# Antibody variants against a DUF6877 domain-containing protein

The binder covers a mostly helical surface of a DUF6877 domain-containing protein, where two helical stretches and the loop between them display a mix of aromatic, polar and charged side chains. It is an antibody Fv, with a heavy and a light chain. All structures here are computer models, and every effect on binding is predicted from them rather than measured.

Target: MNIKPVPVALVGETLKSFAPLYELNQIACELPLSVLSDVKQRIGDWLASGGKETDPYIKQQVAYAQKVYQALKGGEKG

Starting design: VH: QVQLQESGPGLVKPSQTLSLTCSFSGFSLTNEYDAVGWIRQPSGKGLEWLAHILNDDLKYYNPSLKSRLTISKDTSKNQVSLKITSVTAADTAVYFCAHLDSEWMKLDYWGQGTLVTVSS VL: DIQMTQSTSSLSASVGDRVTITCRASQSISSHLNWYQQKPGKAVKLLIYYADTLQSGVPSRFSGSGSGTDYTLTISSLQQEDFATYFCQQSTTQYLTFGQGTKLEIK

Residues are numbered sequentially along each chain, not by an antibody scheme. Each step mutates the current lead, the best design so far, and is compared with it.

## Step 1: heavy Glu32Trp and light Ile29Trp

The starting design cannot be placed reliably on the target, so its contacts are unknown. What happens when tryptophan replaces both heavy Glu32 in the CDR-H1 loop and light Ile29 in CDR-L1?

Prediction: The variant is a poorer predicted binder and is dropped. Its placement is also uncertain, so no contact explains the result.

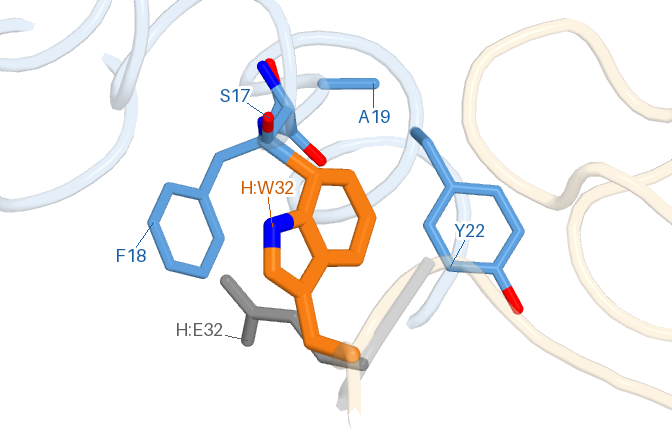
Heavy Glu32Trp near target Ser17, Phe18, Ala19 and Tyr22, with the old binder laid onto the new pose, the old side chain gray, the new one orange and target residues blue. Dashes in these pictures mark polar contacts in a single prediction; the text follows the consensus of the predictions, so the two can differ.

## Step 2: heavy Ser102Phe

Heavy Ser102 lies in CDR-H3, with no contacts that can be trusted. How does phenylalanine fare there?

Prediction: The mutation is predicted to be helpful, and the variant becomes the current lead. The antibody now takes a well-defined position, with heavy Phe102 against target Trp46 and Asp55 and its backbone hydrogen-bonded to that of target Tyr57. The packing, a loop shape that suits this bond, or both may settle CDR-H3.

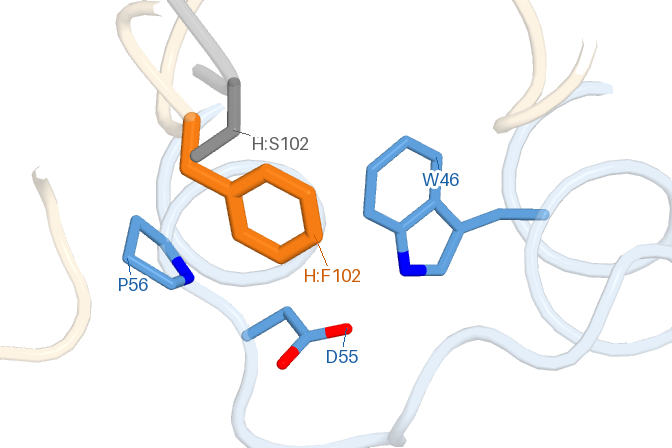
Heavy Ser102Phe with target Trp46, Asp55 and Pro56.

## Step 3: light Tyr95Leu

Light Tyr95 in CDR-L3 rests against target Ser49. What does leucine do in its place?

Prediction: It gives a far poorer predicted binder, so tyrosine stays. The model no longer finds a dependable binding position. The broad ring may supply support near target Ser49 that a shorter, branched side chain cannot.

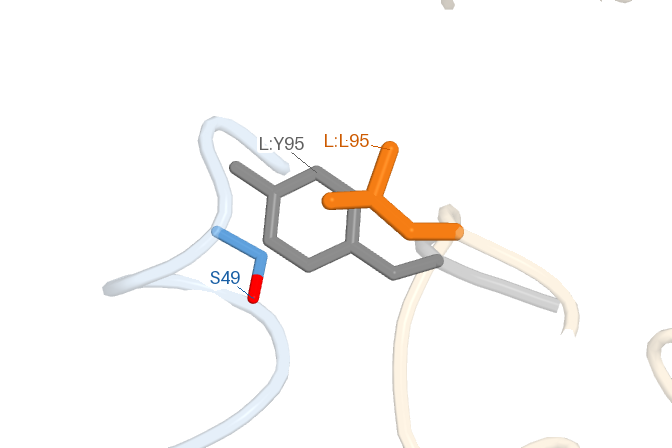
Light Tyr95Leu with target Ser49.

## Step 4: heavy Glu32Val and light Ser28Glu

Heavy Glu32 touches target Pro56 and forms a salt bridge with target Lys59, while light Ser28 in CDR-L1 makes a backbone hydrogen bond to target Arg42. What if they become valine and glutamate, respectively?

Prediction: The pair is predicted to be very harmful, and neither is kept. The binding position becomes uncertain. Valine cannot form the salt bridge, which is a plausible cause, but the light-chain mutation may also contribute.

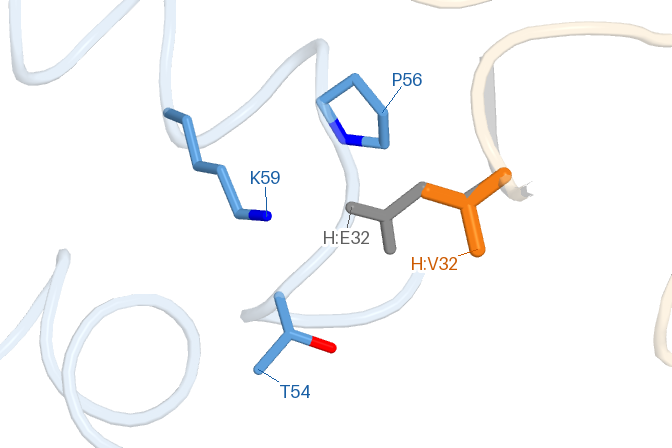
Heavy Glu32Val with target Thr54, Pro56 and Lys59, the variant laid onto the earlier design's pose.

## Step 5: heavy Leu58Arg and heavy Phe102Asn

Heavy Leu58 in CDR-H2 leans on target Lys52. Heavy Phe102 touches target Trp46 and Asp55 and shares a backbone bond with target Tyr57. How do arginine at 58 and asparagine at 102 compare?

Prediction: This variant is a better predicted binder, and both mutations are carried forward. Heavy Arg58 still lies against target Lys52, despite their like charges, and adds a salt bridge to target Asp55. Heavy Asn102 gives up the ring's packing but keeps the backbone bond, so the ring is not essential in this setting. The new charge pair may drive the gain, though neither mutation is tested alone.

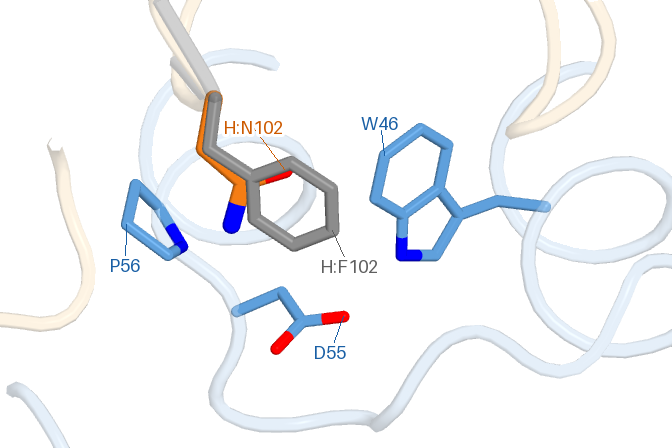
Heavy Phe102Asn with target Trp46, Asp55 and Pro56.

## Step 6: light Gln94Phe

Light Gln94 in CDR-L3 sits against target Trp46 and Ser49, with a backbone hydrogen bond to the latter. What follows when it becomes phenylalanine?

Prediction: A much poorer predicted binder results, and glutamine is retained. The ring meets target Trp46 and Gly51 but leaves Ser49. Light Ser30 gains contact with target Arg42, while heavy Tyr60 loses its packing against target Gly50, and heavy Asn102 and Met105 lose their links to target Tyr57. The rigid ring probably shifts how both chains sit.

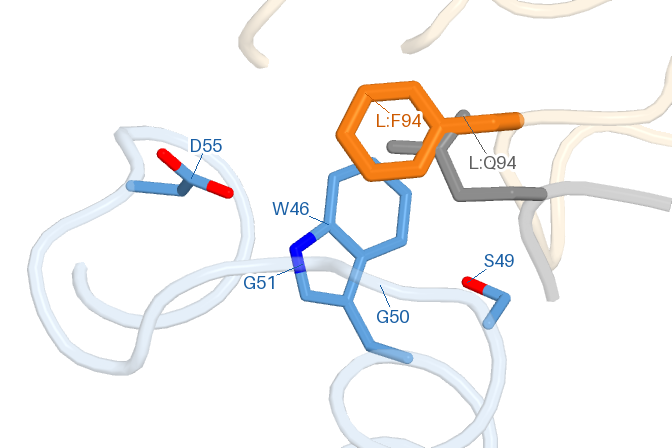
Light Gln94Phe with target Trp46, Ser49, Gly50, Gly51 and Asp55.

## Step 7: heavy Glu32Met

Heavy Glu32 contacts target Pro56 and pairs with target Lys59. What is the effect of methionine, which is also long and flexible but uncharged?

Prediction: The mutation is predicted to be harmful and is set aside. Methionine still touches target Pro56, but the salt bridge disappears, as does the backbone bond from heavy Asn102 to target Tyr57. This suggests that the negative charge matters, in keeping with step 4.

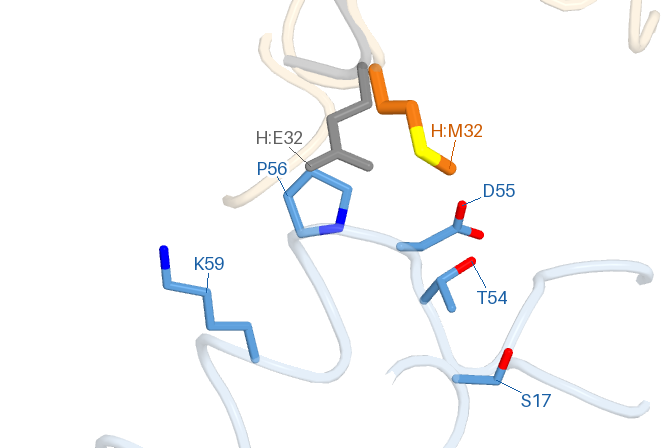
Heavy Glu32Met with target Ser17, Thr54, Asp55, Pro56 and Lys59.

## Step 8: light His32Val

Light His32 in CDR-L1 lies against target Arg42 and Tyr57 and hydrogen-bonds to target Gln61. How does valine perform here?

Prediction: Valine makes a poorer predicted binder, so histidine stays. It reaches only target Arg42. Light Ser28 and Ser30 form hydrogen bonds to target Gln41, and light Ser30 trades its bond to target Asp38 for packing. Light Thr92 loses its backbone bond to target Tyr57, and heavy Tyr60 its packing against target Gly50. A short, nonpolar side chain seems unable to span this partly polar site.

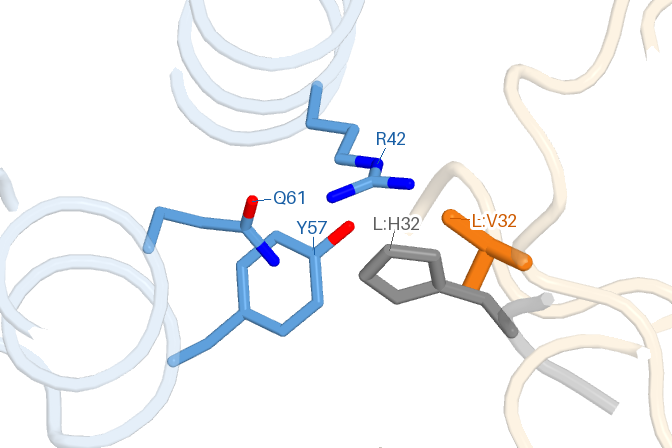
Light His32Val with target Arg42, Tyr57 and Gln61.

## Step 9: heavy Tyr33His

Heavy Tyr33 in CDR-H1 rests on target Pro56. What happens with the smaller ring of histidine?

Prediction: The swap is predicted to be harmful, leaving the current lead unchanged. Histidine still meets the proline, but target Tyr57 loses its backbone bond with heavy Asn102 and its contact with heavy Met105. Aromatic rings pack well against proline, and the larger one may better position neighboring CDR-H3.

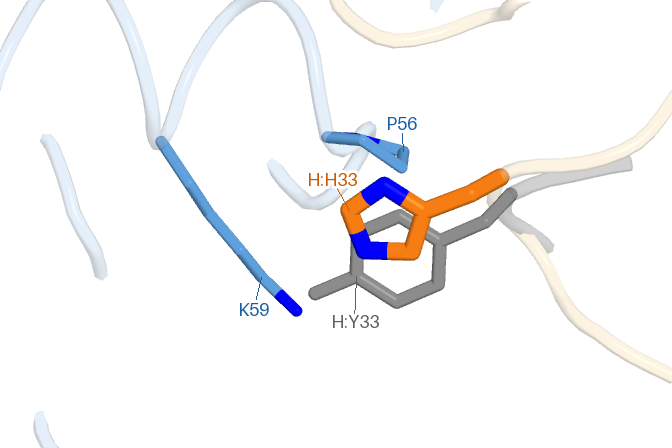
Heavy Tyr33His with target Pro56 and Lys59.

## Step 10: light Ser91Leu

Light Ser91 in CDR-L3 only grazes target Tyr57. What does the larger leucine do?

Prediction: The variant is a poorer predicted binder and is not kept. Light Leu91 makes a backbone hydrogen bond to target Tyr57, while light Thr92 loses its own. The added bulk may nudge the loop, moving a bond without adding useful packing.

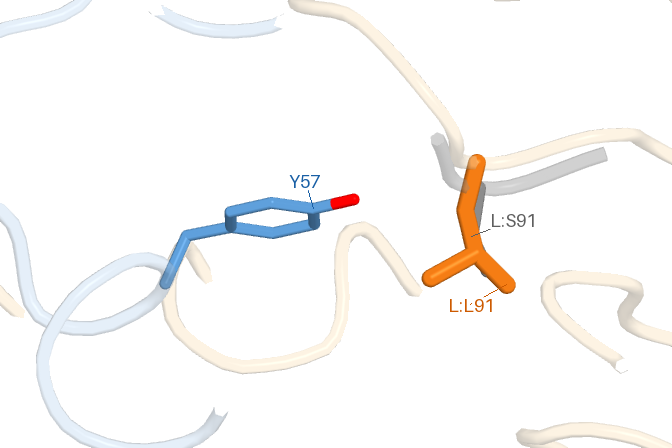
Light Ser91Leu with target Tyr57.

## Step 11: heavy Asn102Asp and light Thr93Ser

Heavy Asn102 bonds backbone to backbone with target Tyr57, and light Thr93 in CDR-L3 touches target Asp45. What if they become their close relatives, aspartate and serine?

Prediction: Together they are predicted to be harmful, and both are dropped. Heavy Asp102 loses the bond and merely brushes target Trp46, Pro56 and Tyr57. Light Ser93 keeps its contact, and light Ser91 gains a backbone bond to target Tyr57. A negative charge near target Asp55 may be unfavorable, but the two mutations cannot be separated.

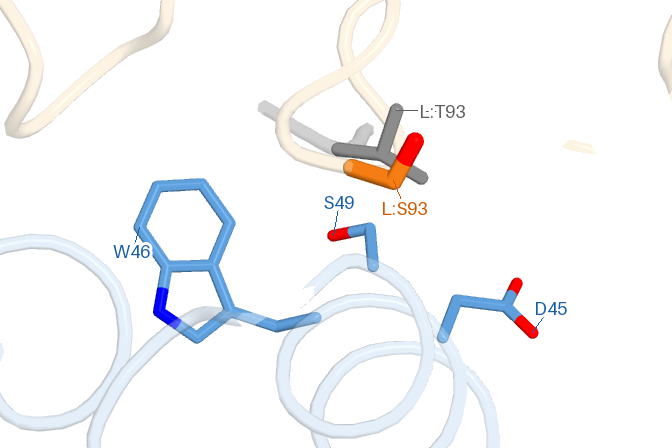
Light Thr93Ser with target Asp45, Trp46 and Ser49.

## Step 12: light His32Tyr

Light His32 touches target Arg42 and Tyr57 and bonds to target Gln61. How does tyrosine compare?

Prediction: The mutation is predicted to be harmless, with no clear gain, so the current lead keeps histidine. Tyrosine lies against target Arg42, Tyr57, Gln60 and Gln61 and hydrogen-bonds to the glutamines. Light Ser30 also engages target Arg42, but heavy Asn102 and Met105 lose their links to target Tyr57. Gains and losses appear to cancel, and either polar ring seems to suit the site.

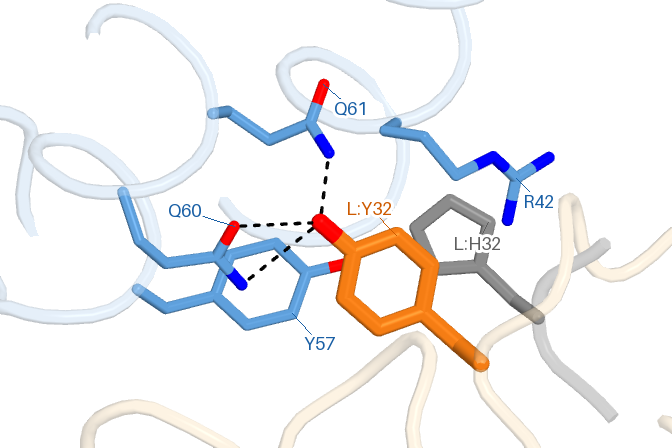
Light His32Tyr with target Arg42, Tyr57, Gln60 and Gln61.

## Step 13: light Ser91Gly

Light Ser91 makes only glancing contact with target Tyr57. What happens when glycine removes its side chain?

Prediction: A better predicted binder emerges and becomes the current lead. Glycine also hardly touches target Tyr57, but light Ser30 now packs against target Arg42 and hydrogen-bonds to it. The benefit is probably indirect, with less bulk or a freer backbone letting the light-chain loops settle.

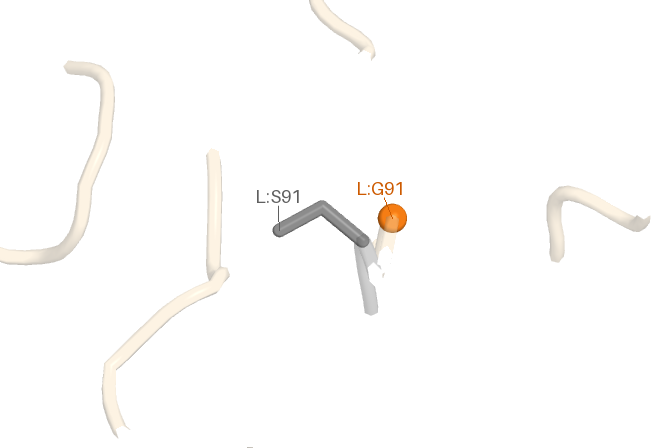
Light Ser91Gly, with no target residue close enough to be drawn.

## Step 14: light Gly91Asp

Light Gly91 is just within reach of target Tyr57. What is the effect of aspartate there?

Prediction: It is predicted to be very harmful, so glycine stays. Light Asp91 gains a backbone hydrogen bond to target Tyr57, and light His32 bonds to that residue too, so the contacts do not explain the drop. Fitting a charge into a tight space may cost more than these bonds return.

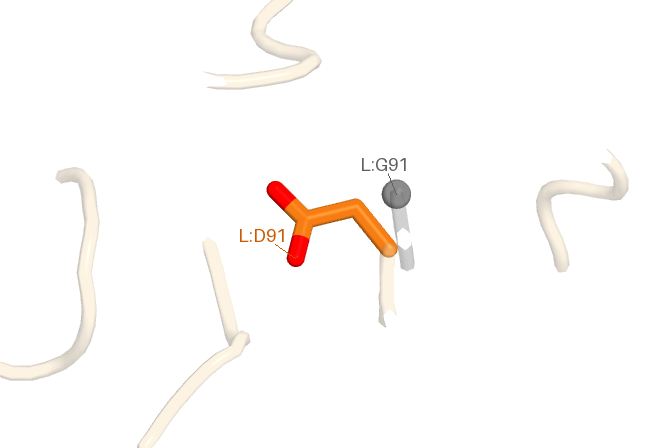
Light Gly91Asp, with no target residue near enough to be shown.

## Step 15: heavy Tyr60Arg and light Tyr50Phe

Heavy Tyr60 in CDR-H2 lies against target Gly50 and hydrogen-bonds to its backbone, while light Tyr50 in CDR-L2 skims target Gln60 and Tyr64. How do arginine and phenylalanine, respectively, fare?

Prediction: The variant is a far poorer predicted binder, and neither mutation is kept. Heavy Arg60 bonds to the backbone of target Ser49 instead, light Phe50 packs against target Tyr64, and light Gln94 gains a bond to target Ser49. Light Ser30 loses its packing against target Arg42, as does light Thr93 against target Asp45 and Ser49. Removing a flat ring from the target's glycine may unseat the interface, though either mutation could be responsible.

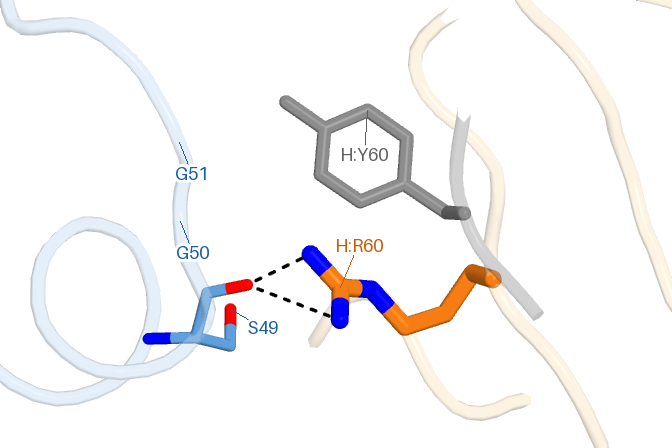
Heavy Tyr60Arg with target Ser49, Gly50 and Gly51.

## The resulting design

The best design overall comes from step 13 and is a far better predicted binder than the start. It carries heavy Leu58Arg, heavy Ser102Asn (by way of phenylalanine) and light Ser91Gly, and its interface is modelled with confidence.

Final design: VH: QVQLQESGPGLVKPSQTLSLTCSFSGFSLTNEYDAVGWIRQPSGKGLEWLAHILNDDRKYYNPSLKSRLTISKDTSKNQVSLKITSVTAADTAVYFCAHLDNEWMKLDYWGQGTLVTVSS VL: DIQMTQSTSSLSASVGDRVTITCRASQSISSHLNWYQQKPGKAVKLLIYYADTLQSGVPSRFSGSGSGTDYTLTISSLQQEDFATYFCQQGTTQYLTFGQGTKLEIK

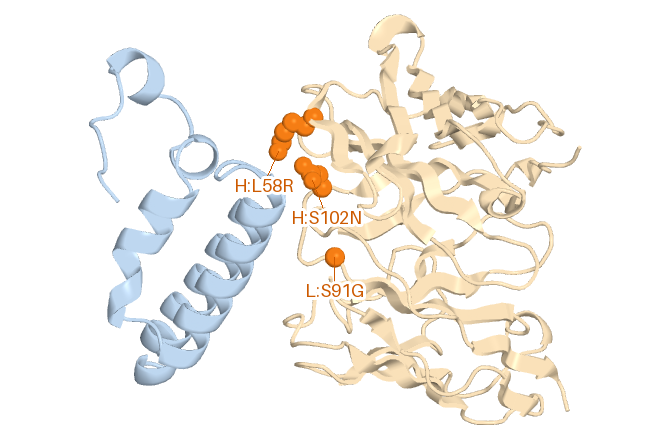
The whole final complex, with the target pale blue, the binder pale orange and side chains that differ from the start as orange spheres.

## What does this target want from a binder?

The predictions favor a binder that closes on target Trp46 and Tyr57 with both chains. Heavy Met105 packs against these rings, while heavy Asn102 and light Thr92 make backbone bonds to the tyrosine. Nearby, heavy Glu103 and Trp104 cover target Gln60.

On the heavy chain, the favored design matches the target's charges: heavy Glu32 with target Lys59, heavy Asp56 with target Lys52, and heavy Arg58 with target Asp55. It keeps tyrosines at heavy 33 and 60, against target Pro56 and Gly50. At heavy 102, asparagine and phenylalanine both support the backbone bond.

On the light chain, the predictions favor a hydrogen-bonding ring at 32, glycine at 91, and glutamine and tyrosine at 94 and 95 around target Ser49. Light Ser30 adds polar contacts with target Asp38 and Arg42.

They disfavor removing the charge at heavy 32, shrinking the ring at heavy 33, swapping the rings at light 32 or 95 for aliphatic side chains, placing phenylalanine at light 94, and adding bulk or charge at light 91. Aspartate at heavy 102 and arginine at heavy 60 are also suspect, though each appears only alongside another mutation.